# Nanobody substitutions at the surface of a Megamimivirinae NFACT protein

The surface covered by the binder combined a largely hydrophobic helical patch, several lysines, a polar loop and the C-terminal strand. It belonged to the NFACT RNA-binding domain-containing protein of Megamimivirinae.

Target sequence: MDTKLVKNIVSMDTLQTLINQYAPAMDTSTIFTARFLLGRNADNNWDIYKASNQTDTIFHLDKFPSPYVIINVSIENLTSQQIMVAALLCKLKSKYKSLNNIGVLYTPVSNTLLGSKPGSFIINSNHKKCVINV

Starting nanobody: QVQLQESGGGLEQPGGSLRLSCATSGVTDIILLRGWYRQAPGKQRELVATFTVLGDTDYADFVEGRFTISRDNAKNTVYLQMNGLRPEDTAVYYCHANIFKPRRVIDVRYWGQGTQVTVSS

Predicted structure:
């Protein structure tokens, strides 16, 4: 693992905090089987993007600037709990955390290209984006 | 069922201090964040401070280091320590909580009834 990316790994303590009150009521076992990367700023978003696999899934606020969250699980193998946690991370670490039911898009890294501005990306071709509101 | 109970408002002199409290009860889901908004007469309600479940805090620019948000998890209570009070801080202060309901995948905002803070010379 690139030592520059260690600070981007979402800790088990952070993941546990998001699910702690609901672990017995929800099946949260898959949360800890995956690695979540969280970008710290626009340039760092690109750092984790460039280090990710094409089959990984990228999460980002749909209509607002935000950190990237990249999970090392392909979109077809994501559990609803993994989607929920990744989306909540995008929202909670953004400037828009106080908005209700904000859209978070997610798509395979392979469906994206880096944009012209640091920290931006575009969805390649006519691929449909997946969106969860949180 | 979810209830937010505010206290600690009142009348104070410029330069004085107040501590607002907001006790939360009836919650069975994830509290994503809690915090304070304020509304002065004729103005829109505006953010003062927030505290997320992950421990991150945000303050409005007008706070200028004078207010501090904190929590007591044992009492399920959020505080706003207000120092260096100014006449322009006069407003109704509302506690709020955003609670995420994972089964329905919905984020719901709850508000307290508000507590009046008045700062007069």
């Amino acid at each position: 693992m690139d030592t520059k990316l260690v600070k981007n790994i979402v800790s088990m303590d952070t993941l546990q905090t998001l699910i702690n009150q609901y672990a017995p009521a929800m099946d949260t076992s898959t949360i800890f089987t995956a690695r979540f990367l969280l970008g710290r700023n626009a340039d760092n978003n690109w750092d984790i993007y460039k280090a990710s696999n094409q089959t990984d899934t990228i999460f980002h606020l749909d209509k607002f600037p935000s950190p990237y969250v990249i999970i090392n699980v392909s979109i077809e193998n994501l559990t609803s709990q993994q989607i929920m946690v990744a989306a909540l991370l995008c929202k909670l670490k953004s400037k828009y955390k106080s908005l209700n039911n904000i859209g978070v898009l997610y798509t395979p890294v392979s469906n994206t290209l880096l944009g012209s501005k640091p920290g931006s990306f575009i969805i390649n071709s006519n691929h449909k984006k997946c969106v969860i509101n949180v | 069922q979810v209830q937010l109970q505010e206290s600690g408002g009142g009348l104070e002199q410029p330069g004085g201090s107040l501590r607002l409290s907001c006790a939360t009860s009836g919650v069975t889901d994830i509290i994503l964040l809690r915090g304070w908004y304020r509304q002065a007469p004729g103005k829109q309600r505006e953010l003062v401070a927030t505290f997320t479940v992950l421990g991150d805090t945000d303050y409005a620019d007008f706070v200028e280091g004078r207010f501090t948000i904190s929590r007591d998890n044992a009492k399920n209570t959020v505080y706003l320590q207000m120092n260096g009070l100014r006449p322009e801080d006069t407003a109704v202060y509302y506690c709020h909580a955003n609670i995420f309901k994972p089964r329905r995948v919905i984020d719901v905002r709850y508000w307290g009834q508000g507590t009046q803070v008045t700062v007069s010379s």

All structures and binding effects below were computed, and none was measured. Numbering is sequential along each chain and follows no antibody scheme. Each candidate was built on, and compared with, the running best, initially the starting nanobody.

## CDR3 and CDR2 on the helices and polar loop

Phe100Leu + Asp107Ser was predicted to diminish binding and was discarded. In CDR3, leucine still touched target Met84 and Leu88 but no longer reached Val134. Serine exchanged the salt bridge to target Lys91 for a hydrogen bond, lost target Asn100 and bonded to the target backbone at Asn101 and Val134. Either change could have been responsible.

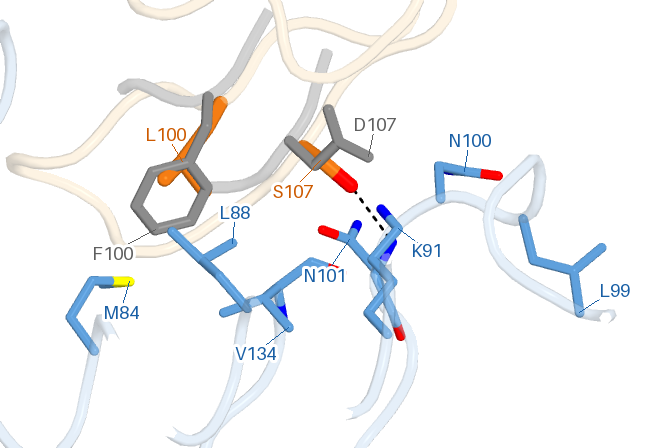
Asp107Ser and Phe100Leu near target Met84, Leu88, Lys91 and Val134, with old side chains gray, new ones orange and target residues blue. Each close-up shows one of several predicted models, with close polar atoms joined by dashes; the text counts only contacts that most of the models share.

Thr50Tyr + Leu54Phe + Val105Gly + Asp107Glu underperformed severely in silico, yielding no reliable binding mode. Leu54 of CDR2 had nestled among target Thr14, Thr17, Leu18, Leu92 and Lys93, where a rigid ring may fit poorly. Glycine also removed the side chain that had met target Ile132.

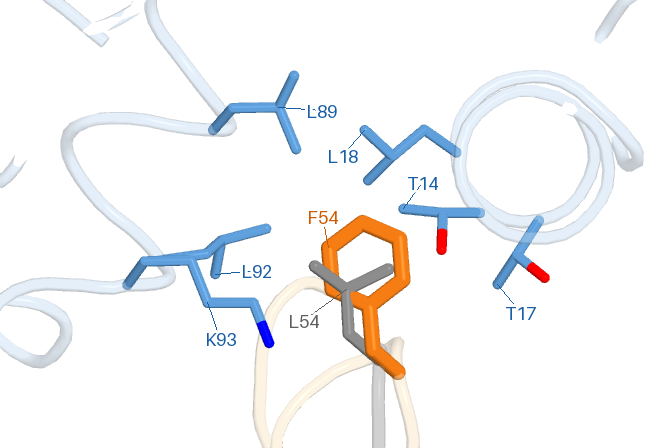
Leu54Phe overlaid on the earlier design's pose, among target Thr14, Leu18 and Leu92.

With Leu33Tyr + Asn98Gln, predicted binding was greatly reduced, and the nanobody could not be placed with confidence. Leu33 of CDR1 had rested against target Lys97 and Ser98, while Asn98 of CDR3 had hydrogen-bonded to that serine's backbone. Both replacements were larger and may have crowded the loop.

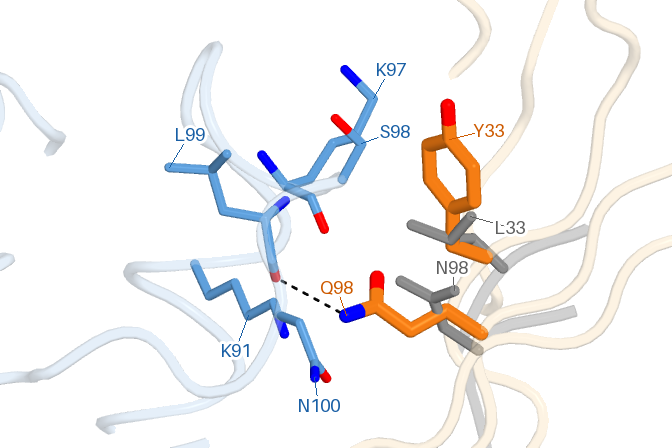
Asn98Gln and Leu33Tyr beside target Lys97, Ser98 and Asn100.

Leu33Val + Val53Ile + Val105Thr made the modelled interaction much weaker. In CDR2, Ile53 gained packing against target Thr17 and Gln21, but binder Val33 lost target Ser98, and binder Thr105 met target Met84 in place of Ile132. Binder Phe100 and Pro102 also lost hydrophobic contacts, suggesting that CDR3 sat less snugly.

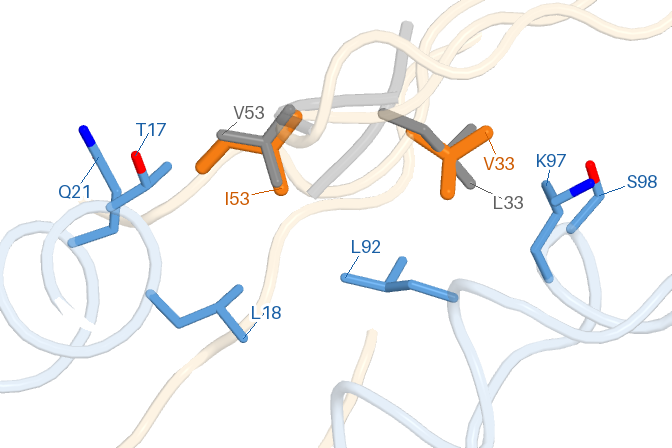
Val53Ile and Leu33Val with target Thr17, Gln21, Lys97 and Ser98.

Asp107Ser + Arg109Gly was predicted to boost binding and became the running best. Binder Ser107 hydrogen-bonded to target Lys91 and to the backbone of target Asn101 and Val134. Position 109 traded arginine's bond to target Ser98 for a main-chain bond to target Asn100, and binder Asn98 switched to target Lys91 and Asn100. Smaller residues may have let CDR3 settle against the loop. Ser107 had also accompanied Phe100Leu, so serine alone did not guarantee a gain.

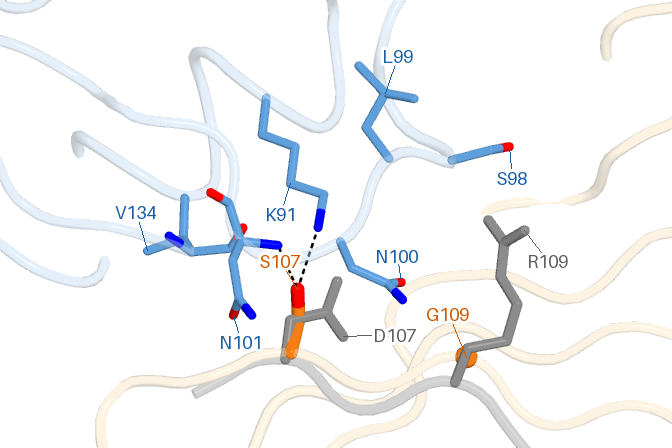
Asp107Ser and Arg109Gly against target Lys91, Asn100, Asn101 and Val134.

## The rim and center of the interface

Predicted binding was essentially unchanged by Thr28Arg + Arg34Met + Ile99Val + Val105Gln, which was not retained. Binder positions 28, 34 and 99 made no persistent target contact before or after. Glutamine lay against target Ile132 as valine had, suggesting tolerance of a polar residue there, although binder Phe100 lost target Leu88.

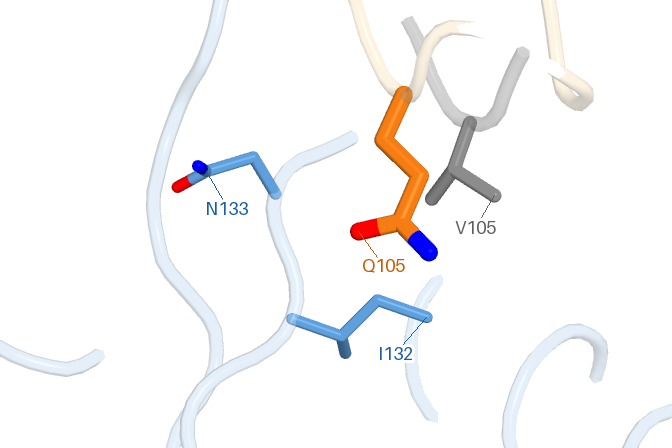
Val105Gln beside target Ile132 and Asn133.

Leu32Ala + Leu33Ile + Phe100Ile + Ser107Tyr sharply reduced predicted binding and left no dependable pose. Binder Leu32 and Phe100 had both covered target Leu88, so shrinking them probably sacrificed hydrophobic burial. Tyrosine was also unlikely to reproduce serine's close bonds to the target backbone.

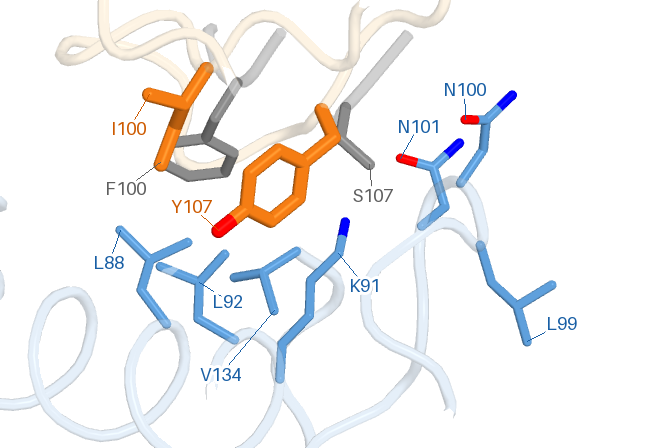
Ser107Tyr and Phe100Ile superimposed on the earlier pose, with target Leu88, Lys91, Asn101 and Val134.

For Ile30Arg + Leu54Phe + Asp56His + Gly109Ala, the modelled interaction became far weaker, and its geometry was uncertain. Histidine removed the negative charge that had paired with target Lys93, and phenylalanine again replaced the leucine that sat against the helices. The individual costs could not be separated.

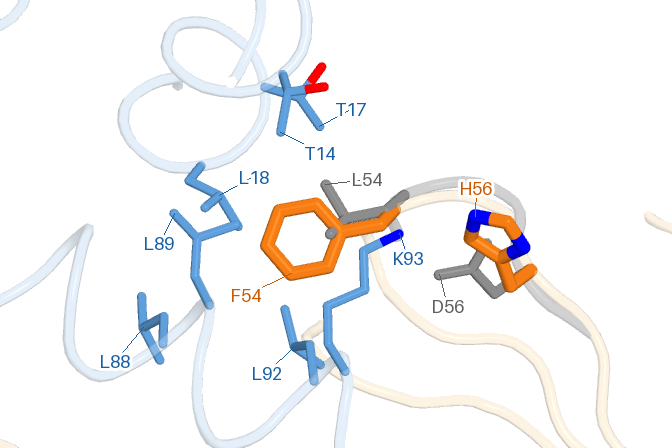
Leu54Phe and Asp56His laid over the earlier pose, near target Leu18, Leu92 and Lys93.

Ile30Val + Leu33Asp + Asn98Tyr + Ser107Leu underperformed by a wide margin in silico, with no convincing complex. Binder Asn98 and Ser107 had both hydrogen-bonded to target Lys91 and the polar loop. A bulky ring and a nonpolar side chain plausibly disrupted that network.

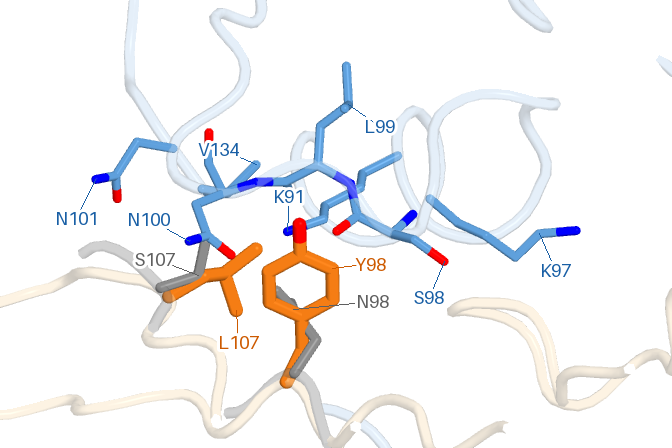
Ser107Leu and Asn98Tyr placed on the earlier pose, around target Lys91, Asn100 and Asn101.

Ile30Ser + Leu54Met + Asn98Ala + Pro102Glu was predicted to diminish binding greatly, and no trustworthy arrangement emerged. Alanine could not supply asparagine's side-chain hydrogen bonds. Polar groups also replaced binder Ile30, which had touched target Gln21, and binder Pro102, which had touched target Tyr22 and Met84, perhaps loosening the fit to the helices.

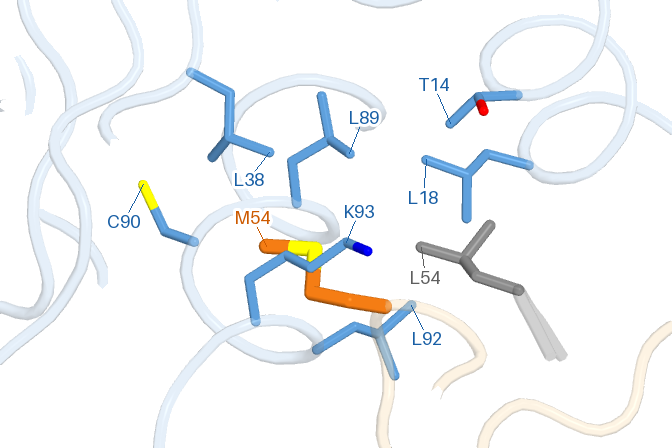
Leu54Met mapped onto the earlier pose, among target Thr14, Leu18, Leu89 and Leu92.

## The C-terminal strand and helical patch

Lys101Asn + Val105Thr + Ile106Val outperformed the running best in silico and replaced it. Binder residue 101 remained without a stable target contact, Thr105 kept the packing against target Ile132, and Val106 only grazed target Asn101, which isoleucine had contacted more fully. These contacts did not explain the gain.

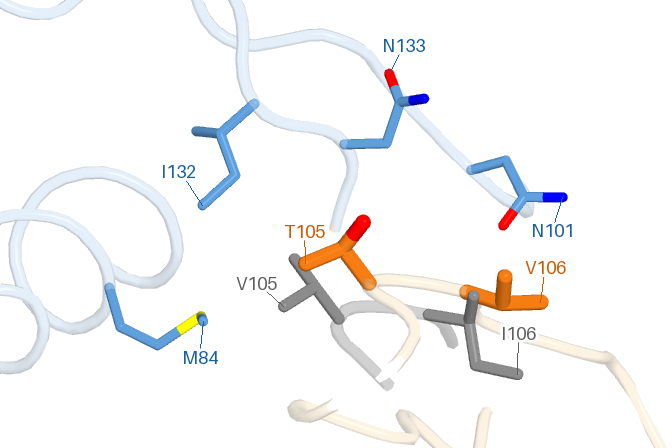
Val105Thr and Ile106Val near target Asn101 and Ile132.

Predicted binding fell steeply with Leu32Phe + Thr52Ile + Leu54Val + Phe100Tyr, which gave no well-defined pose. All the replaced residues had lain against the helical patch, around target Leu88 and Leu92. Added bulk at binder positions 32, 52 and 100, with shorter reach at 54, may have spoiled the match in shape.

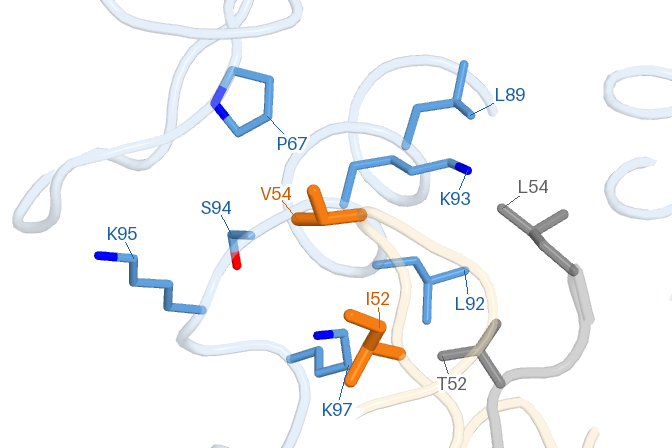
Leu54Val and Thr52Ile overlaid on the earlier pose, with target Leu92, Lys93 and Lys97.

Ile30Met + Leu33Val + Val53Ile + Val108Ile improved predicted binding and was carried forward. Binder Ile53 kept target Gln21 and additionally reached Leu92, while the other substituted positions kept their partners. Binder Asn98 gained bonds to the backbone of target Ser98 and Leu99. Both additions may have helped, but no substitution was isolated. Val33, Ile53 and Thr105 had fared badly together in the starting nanobody, so their effect apparently depended on the surrounding sequence.

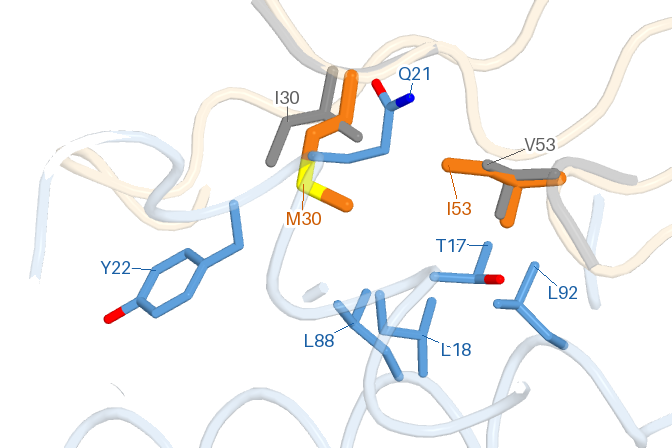
Val53Ile and Ile30Met against target Gln21, Tyr22 and Leu92.

## The polar loop and its neighbors

Val33Thr + Ile53Ser weakened the modelled interaction. Threonine added a hydrogen bond to target Ser98, and serine formed one to target Gln21. However, isoleucine's packing against target Gln21 and Leu92 disappeared, as did the bond from binder Asn98 to the target Ser98 backbone. The new polar contacts, which must compete with water, apparently did not repay those losses.

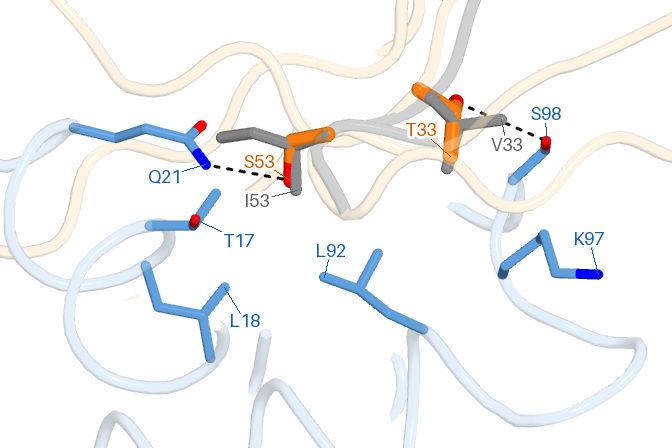
Ile53Ser and Val33Thr with target Gln21, Leu92, Lys97 and Ser98.

Asn98Lys + Ser107Leu + Ile108Arg underperformed heavily in silico. Binder Lys98 still bonded to target Ser98 and Asn100, and Leu107 kept a main-chain bond to target Asn101, but the hydrogen bonds to target Lys91, Leu99 and Val134 vanished. Binder Arg108 found no lasting partner. Placing a positive charge near target Lys91 may have compounded the damage.

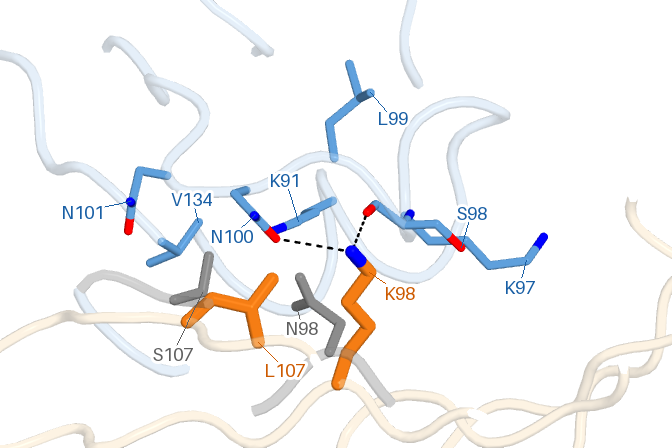
Ser107Leu and Asn98Lys around target Lys91, Ser98, Asn100 and Val134.

## The whole interface

The best design carried Ile30Met + Leu33Val + Val53Ile + Lys101Asn + Val105Thr + Ile106Val + Asp107Ser + Val108Ile + Arg109Gly. It far outperformed the starting nanobody in silico, and its interface was predicted with confidence.

Final nanobody: QVQLQESGGGLEQPGGSLRLSCATSGVTDMILVRGWYRQAPGKQRELVATFTILGDTDYADFVEGRFTISRDNAKNTVYLQMNGLRPEDTAVYYCHANIFNPRRTVSIGYWGQGTQVTVSS

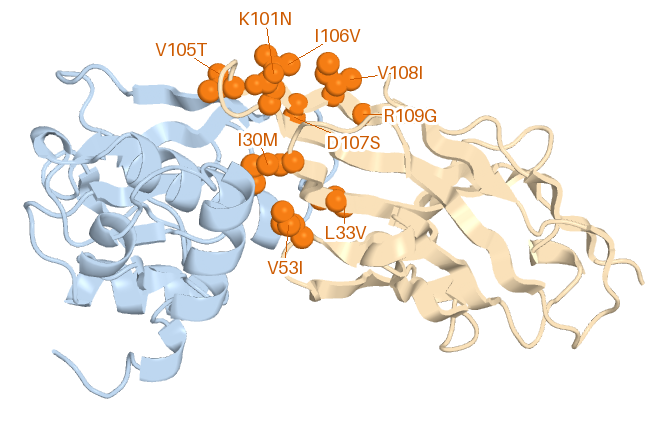
The final complex, with the target pale blue, the binder pale orange and side chains that differ from the start as orange spheres.

The predictions favored well-fitted hydrophobic side chains over the target's helices: binder Leu54 against target Leu18 and Leu92, Ile53 against target Gln21 and Leu92, Leu32 against target Leu88, and Phe100 across target Met84, Leu88 and Val134. Binder Asp56 and Asp58 supplied negative partners for target Lys93 and Lys97, although neither was tested alone. Around target Lys91 and the polar loop, the favored combination was compact and able to hydrogen-bond: binder Asn98, Ser107 and Gly109. Binder position 105, beside the strand, was more permissive.

Because substitutions always came in groups, the cautions remain inferences. The predictions disfavored candidates that put bulky side chains at 98 or 107, reshaped Leu32, Leu54 or Phe100, or gave up hydrophobic packing at 53 for a hydrogen bond.